# Reshaping a minibinder against holo-[acyl-carrier-protein] synthase

An arginine stands on a helix of holo-[acyl-carrier-protein] synthase from an Anaerolineaceae bacterium, offering both a charged tip and a greasy stem. Beside it lies a hydrophobic patch, flanked by more arginines. Our 94-residue minibinder covers this site mainly with its first helix.

Target: MNNPYLTNGVDMVKIDRFEHLDPAIRARFINRVYTPNEIQLCANRNESLAGRFAAKEAVSKALGCGIGPIRWQDIEIVATEEDQPMIIFHGAAKEAVEKRGLTSWSISITHTQDYAMAFVVAMSPFPPEACD

Starting binder: NAEAMSQLRLDAAGGLYFKFVMTKLDLLELVKAGEMSEDEYMKKFRALQRFVARELKYLKRRVNPEAAAEIQIILDGVEKDDGFTAKNRAFLNS

Here is the predicted structure of the unmutated complex.
Amino acid sequence: MNNPYLTNGVDMVKIDRFEHLDPAIRARFINRVYTPNEIQLCANRNESLAGRFAAKEAVSKALGCGIGPIRWQDIEIVATEEDQPMIIFHGAAKEAVEKRGLTSWSISITHTQDYAMAFVVAMSPFPPEACD
Amino acid sequence: NAEAMSQLRLDAAGGLYFKFVMTKLDLLELVKAGEMSEDEYMKKFRALQRFVARELKYLKRRVNPEAAAEIQIILDGVEKDDGFTAKNRAFLNS
Repeated sequence: MNNPYLTNGVDMVKIDRFEHLDPAIRARFINRVYTPNEIQLCANRNESLAGRFAAKEAVSKALGCGIGPIRWQDIEIVATEEDQPMIIFHGAAKEAVEKRGLTSWSISITHTQDYAMAFVVAMSPFPPEACD
Repeated sequence: NAEAMSQLRLDAAGGLYFKFVMTKLDLLELVKAGEMSEDEYMKKFRALQRFVARELKYLKRRVNPEAAAEIQIILDGVEKDDGFTAKNRAFLNS
């Protein structure tokens, strides 16, 4: 048997939660969670912010370690020219991905008026190691 | 290193704040739907607020001074929250 190992993650965030952040805290929160590139791409649209937040949570679930051992900004969600989401890993998240041999990632992000949802699937040719 | 740990704890504080806002609004939606009384909501909100404030204070003690100041801003926001939004204030008081 040589089937690759699969891991996945899913998360959903209500978009209106971004409207209720204390104004004194919102900018600090945004700058902590999102890379400068992501902030530019989102253009202060709450659905884009919510979608990327859900994506970062979904990725952390797929890695099996949650946010804490890795930074929010270590999981960067960018867009291709075809407007498809794509993941760039940095820092501790990149190390975790490499350690687990998770060489192939697929991500989908969608939203309604009310919530944003992200799904990720990743593959490894060998058993995943536990996140430290 | 101590700086790296301060940044991780700041990330955690930001996540904790967002969870506070999400949970508060989820509870308010139950009140709006008639599934929770206003008295029950206020009890749960104050418990949530105390829990989050306690966790933020814990994180604040374990970071450098610059990060502690950032966590204090979040803590002030949590502690001043009266449990209402402008939209829900008239509903909850009527």

Every structure and every verdict on binding here comes from computation, with nothing measured. Each mutant is built from the running best and compared with it.

## Met22 to Phe, Asp26 to Leu

What happens when the binder's first helix takes Met22 to Phe and Asp26 to Leu?

Prediction: The mutant comes out far behind. Met22 originally lies against target Arg17 while Asp26 pairs with its charge, and now no reliable binding mode emerges. Lost charge or added bulk could be responsible.

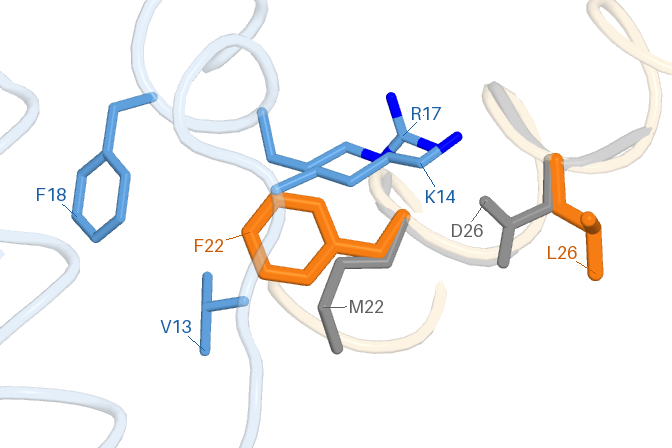
Met22 to Phe and Asp26 to Leu, overlaid on the earlier pose near target Lys14 and Arg17, with old side chains gray, new ones orange and target residues blue. Here and below, any dashes link polar atoms that lie close in one sampled model; a bond that most other predictions lack is treated as absent in the text.

## Tyr17 to Val, Asp26 to Gln

How about Tyr17 to Val with Asp26 to Gln?

Prediction: Binding is predicted to be much weaker, with no dependable pose. Binder Tyr17 covers target Leu21 and Ile25 and hydrogen-bonds to the Asp22 backbone. Valine lacks that reach, and glutamine lacks the charge for target Arg17.

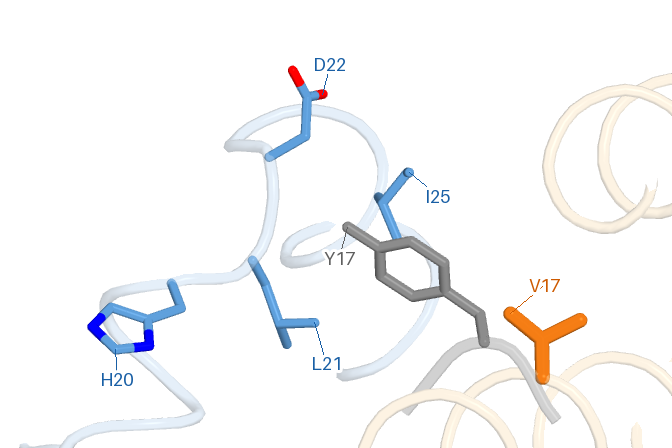
Tyr17 to Val beside target Leu21, Asp22 and Ile25.

## Tyr17 to Trp, Phe18 to Tyr

What if two rings change, Tyr17 to Trp and Phe18 to Tyr?

Prediction: The pair greatly impairs predicted binding, and the placement becomes uncertain. Binder Phe18 nestles among target Val13, Arg17, Phe18, Leu21, Phe29 and Phe53. A hydroxyl may be costly to bury there, though the tryptophan could also be at fault.

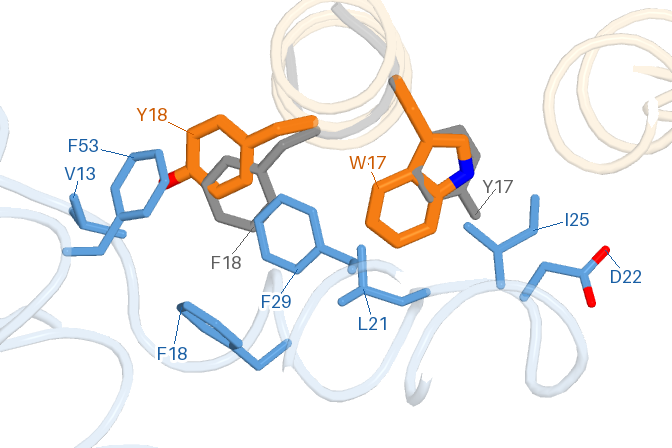
Tyr17 to Trp and Phe18 to Tyr, overlaid on the earlier pose near target Leu21, Ile25, Phe29 and Phe53.

## Ile74 to Leu

Does Ile74 to Leu, in the binder's third helix, matter?

Prediction: This mutant falls behind. Isoleucine only grazes target Ile25, whereas leucine rests against it, and binder Gln7 and Leu8 gain contacts with target Arg71 and Ile70, respectively. These gains leave the setback unexplained.

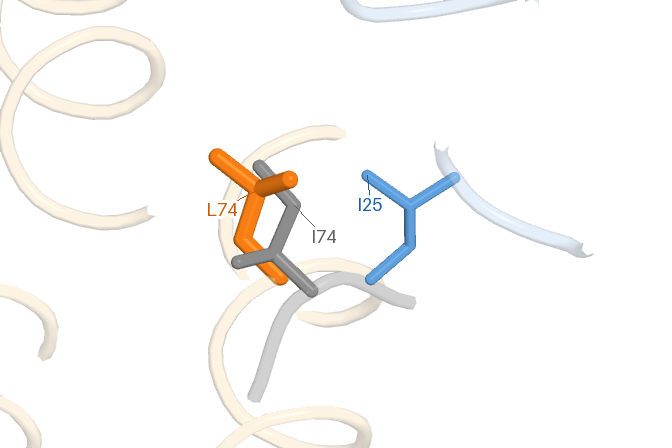
Ile74 to Leu next to target Ile25.

## Glu29 to Met

Back on the first helix, what does Glu29 to Met do?

Prediction: Modelled binding weakens sharply, and no convincing complex forms. The glutamate bridges target Lys14 and Arg17, despite the like charge of nearby Asp16. This lone swap suggests that the attraction outweighs the repulsion.

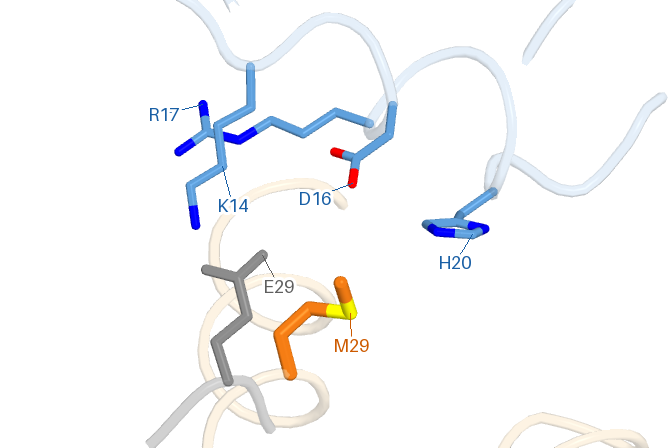
Glu29 to Met near target Lys14, Asp16 and Arg17.

## Asp11 to Gly

And if a side chain disappears, as in Asp11 to Gly?

Prediction: The swap is expected to impair binding severely. Asp11 forms salt bridges with target Arg32 and Arg71, and packs against and hydrogen-bonds to Trp72. Glycine keeps only a backbone bond to Trp72, and new contacts elsewhere apparently cannot compensate.

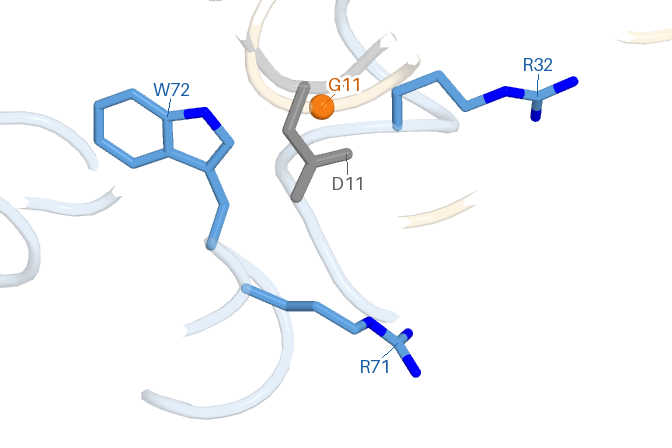
Asp11 to Gly among target Arg32, Arg71 and Trp72.

## Leu10 to Tyr, Met22 to Ile

Where do Leu10 to Tyr and Met22 to Ile take us?

Prediction: They land far behind, without a trustworthy pose. The original side chains lean on target Arg32 and Arg17, respectively. A ring or a branched chain may fit those arginines less well, but we cannot separate the effects.

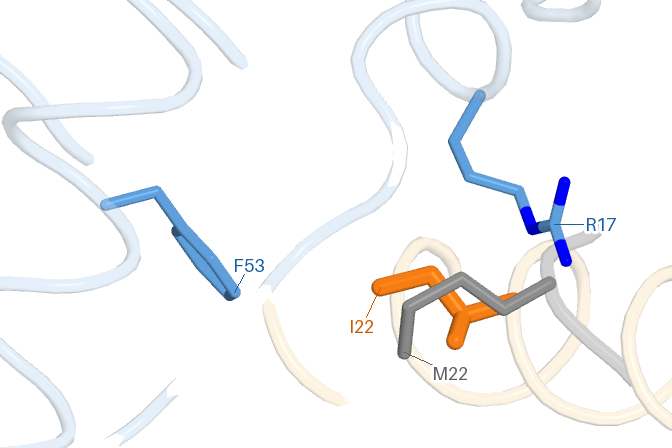
Met22 to Ile near target Arg17 and Phe53.

## Gln7 to Asp, Leu10 to Phe

What would you expect from Gln7 to Asp with Leu10 to Phe?

Prediction: The mutant is predicted to bind far more weakly, and its position is unresolved. Gln7 hydrogen-bonds to target Arg32 while Leu10 packs alongside. Aspartate has a suitable charge but may be too short, or phenylalanine may crowd the arginine.

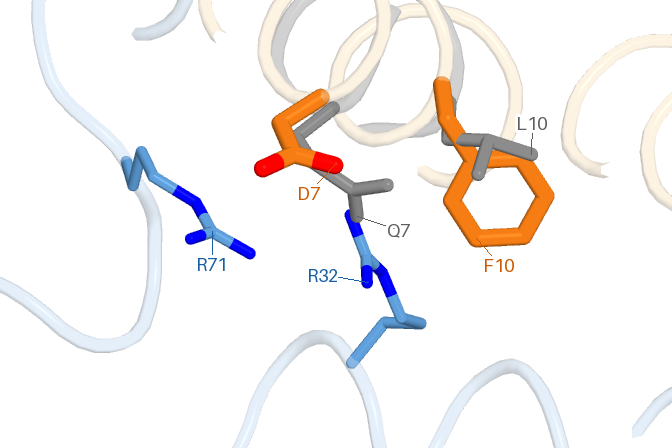
Gln7 to Asp and Leu10 to Phe near target Arg32 and Arg71.

## Ala33 to Asp, Asn64 to Ser

What about Ala33 to Asp in the first helix and Asn64 to Ser in a loop?

Prediction: The pair comes out ahead and becomes the running best. Neither position steadily touches the target before or after, so contacts do not explain the gain.

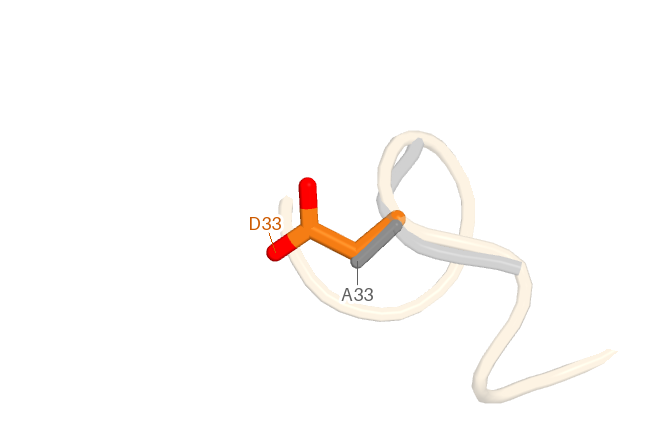
Ala33 to Asp, with no target residue close enough to draw.

## Tyr17 to Phe, Leu25 to Gln

How does the binder take Tyr17 to Phe with Leu25 to Gln?

Prediction: Computed binding suffers greatly, leaving no credible pose. Phenylalanine lacks the hydroxyl that can bond to the target's Asp22 backbone. Glutamine brings polarity where Leu25 packs against target Arg17 and His20, so either swap may hurt.

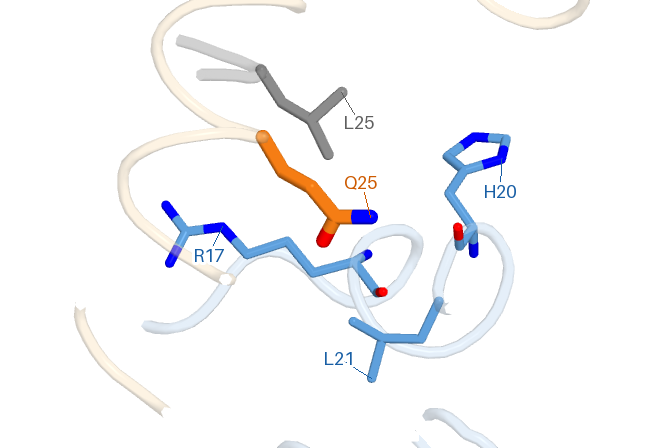
Leu25 to Gln near target Arg17, His20 and Leu21.

## Leu25 to Met

And Leu25 to Met alone?

Prediction: This mutant is predicted to bind more tightly and is carried forward. Methionine keeps leucine's contacts with target Arg17 and His20, and binder Lys87 gains a hydrogen bond to the target's Glu19 backbone. A flexible, nonpolar chain may settle better here.

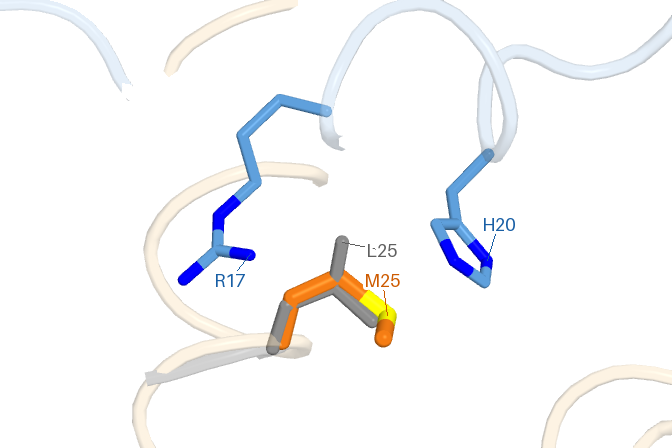
Leu25 to Met against target Arg17 and His20.

## Leu8 to Met, Glu29 to Tyr

What follows from Leu8 to Met with Glu29 to Tyr?

Prediction: The result is far behind the running best. Position 8 shifts from target Ile70 and Arg71 to Gly68. Tyrosine touches target Lys14 and hydrogen-bonds to Asp16, but gives up glutamate's salt bridges, a plausible part of the cost.

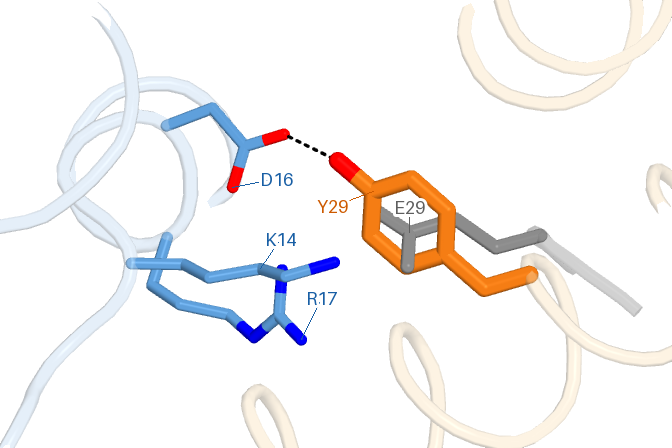
Glu29 to Tyr near target Lys14, Asp16 and Arg17.

## Met22 to Leu

How does Met22 to Leu fare?

Prediction: It impairs modelled binding. Both side chains touch target Arg17, so the contacts offer no clear reason. Unbranched methionine may follow the arginine more closely, which would also fit the phenylalanine and isoleucine mutants.

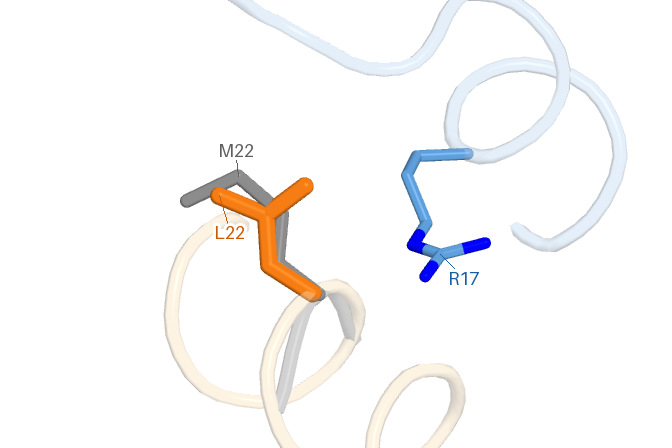
Met22 to Leu against target Arg17.

## Phe18 to Trp, Glu70 to Gln

What do Phe18 to Trp and, in the third helix, Glu70 to Gln bring?

Prediction: Much weaker binding is expected, and no pose is convincing. Tryptophan may overfill the hydrophobic pocket that holds binder Phe18, while glutamine cannot keep Glu70's salt bridge to target Arg28.

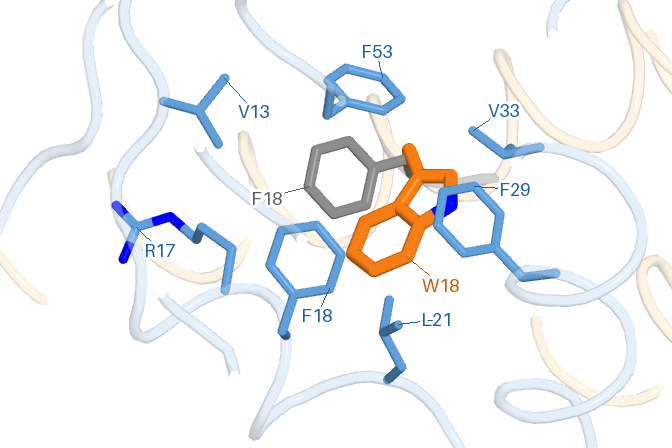
Phe18 to Trp, overlaid on the earlier pose among target Val13, Phe18, Leu21, Phe29 and Phe53.

## Leu8 to Ala, Tyr17 to Phe

What if we trim two side chains, Leu8 to Ala and Tyr17 to Phe?

Prediction: The mutant trails by a wide margin, with its docking in doubt. Alanine offers less surface to target Ile70 and Arg71, and the hydroxyl near target Asp22 is again missing. Tyr17 never changes alone, so its share is uncertain.

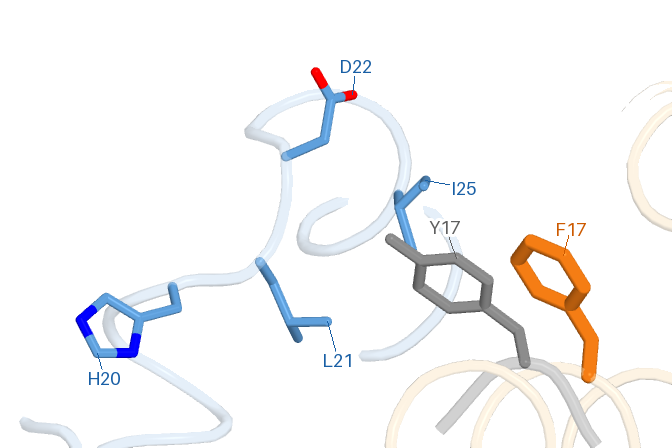
Tyr17 to Phe beside target Leu21, Asp22 and Ile25.

## Glu29 to Gln, Glu70 to Asp

How do Glu29 to Gln and Glu70 to Asp compare with the running best?

Prediction: They come out far behind. Asp70 preserves the salt bridge to target Arg28, but Gln29 merely brushes target Lys14 and loses the bridges to it and Arg17. Together with the methionine and tyrosine mutants, this points to charge at position 29.

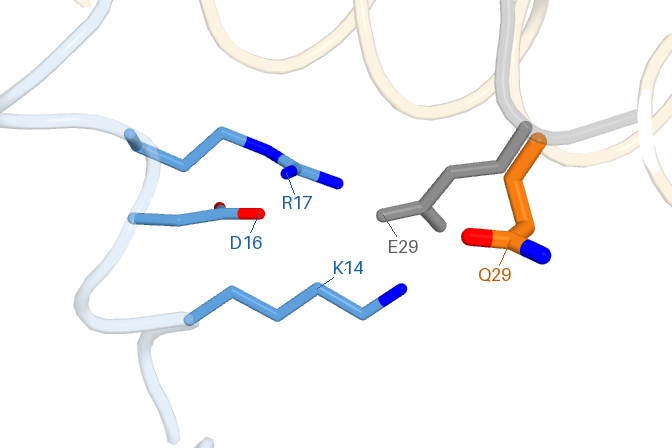
Glu29 to Gln near target Lys14, Asp16 and Arg17.

## Gln7 to His, Asp11 to Asn

What is the effect of Gln7 to His with Asp11 to Asn?

Prediction: Predicted binding drops steeply. Histidine still touches target Arg71 but loses the hydrogen bond to Arg32. Asparagine packs against target Arg32 and Trp72 without aspartate's salt bridges or hydrogen bonds, suggesting that shape alone is insufficient.

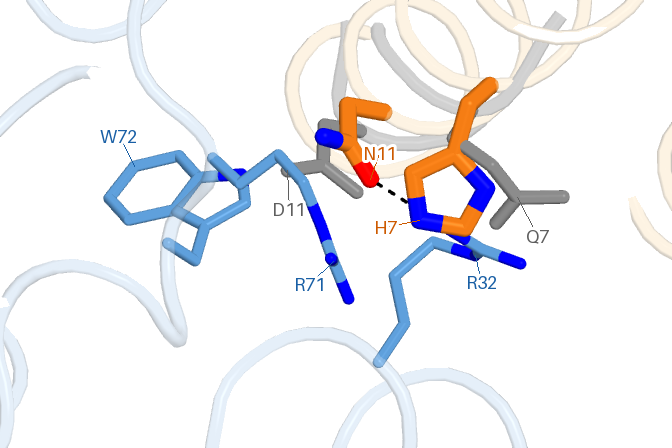
Gln7 to His and Asp11 to Asn near target Arg32, Arg71 and Trp72.

## Met5 to Arg, Gly14 to Tyr

What happens with Met5 to Arg and Gly14 to Tyr, both in the first helix?

Prediction: The pair is predicted to improve binding, and both swaps stay. Gly14 scarcely reaches target Phe29, whereas tyrosine lies against Ile25, Arg28, Phe29 and Arg32, although binder Glu70 loses its bridge to Arg28. Position 5 has no steady contact either way, so filling the gap is the likelier cause, though it is not tested alone.

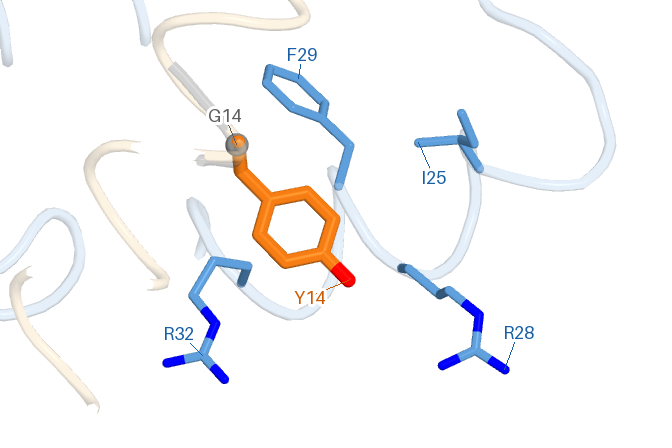
Gly14 to Tyr among target Ile25, Arg28, Phe29 and Arg32.

## What this target wants from a binder

The overall best carries Met5 to Arg, Gly14 to Tyr, Leu25 to Met, Ala33 to Asp and Asn64 to Ser. It comes out far ahead of the start in the prediction, with a confidently modelled interface in which binder Glu70 pairs with target Arg32.

Final binder: NAEARSQLRLDAAYGLYFKFVMTKMDLLELVKDGEMSEDEYMKKFRALQRFVARELKYLKRRVSPEAAAEIQIILDGVEKDDGFTAKNRAFLNS

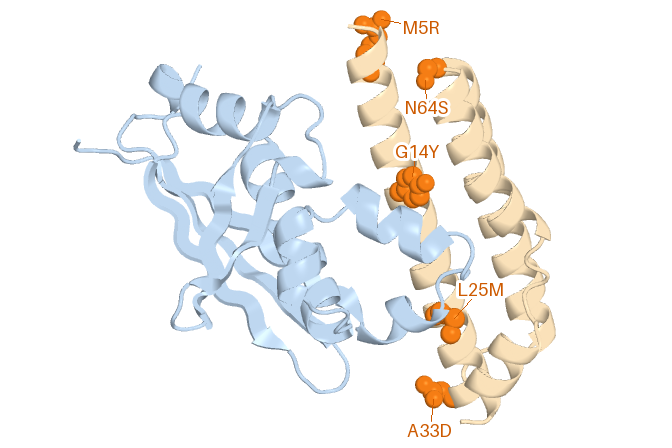
The final complex, with the target pale blue, the binder pale orange and the changed side chains as orange spheres.

The predictions favor a helix with an aromatic middle and an acid toward each end. Binder Asp11 meets target Arg32 and Arg71, and Glu29 meets target Lys14 and Arg17. Between them, binder Phe18 fills the hydrophobic pocket, Tyr14 covers target Phe29 and its neighbors, and Tyr17 reaches the target's Asp22 backbone. Methionines at binder positions 22 and 25 suit target Arg17, with Asp26 pairing with its charge.

The predictions argue against neutralizing Asp11 or Glu29, and against leucine at positions 22 or 74. They also favor leaving Gln7, Leu8, Leu10, Tyr17, Phe18 and Asp26 alone, though that evidence comes only from paired swaps.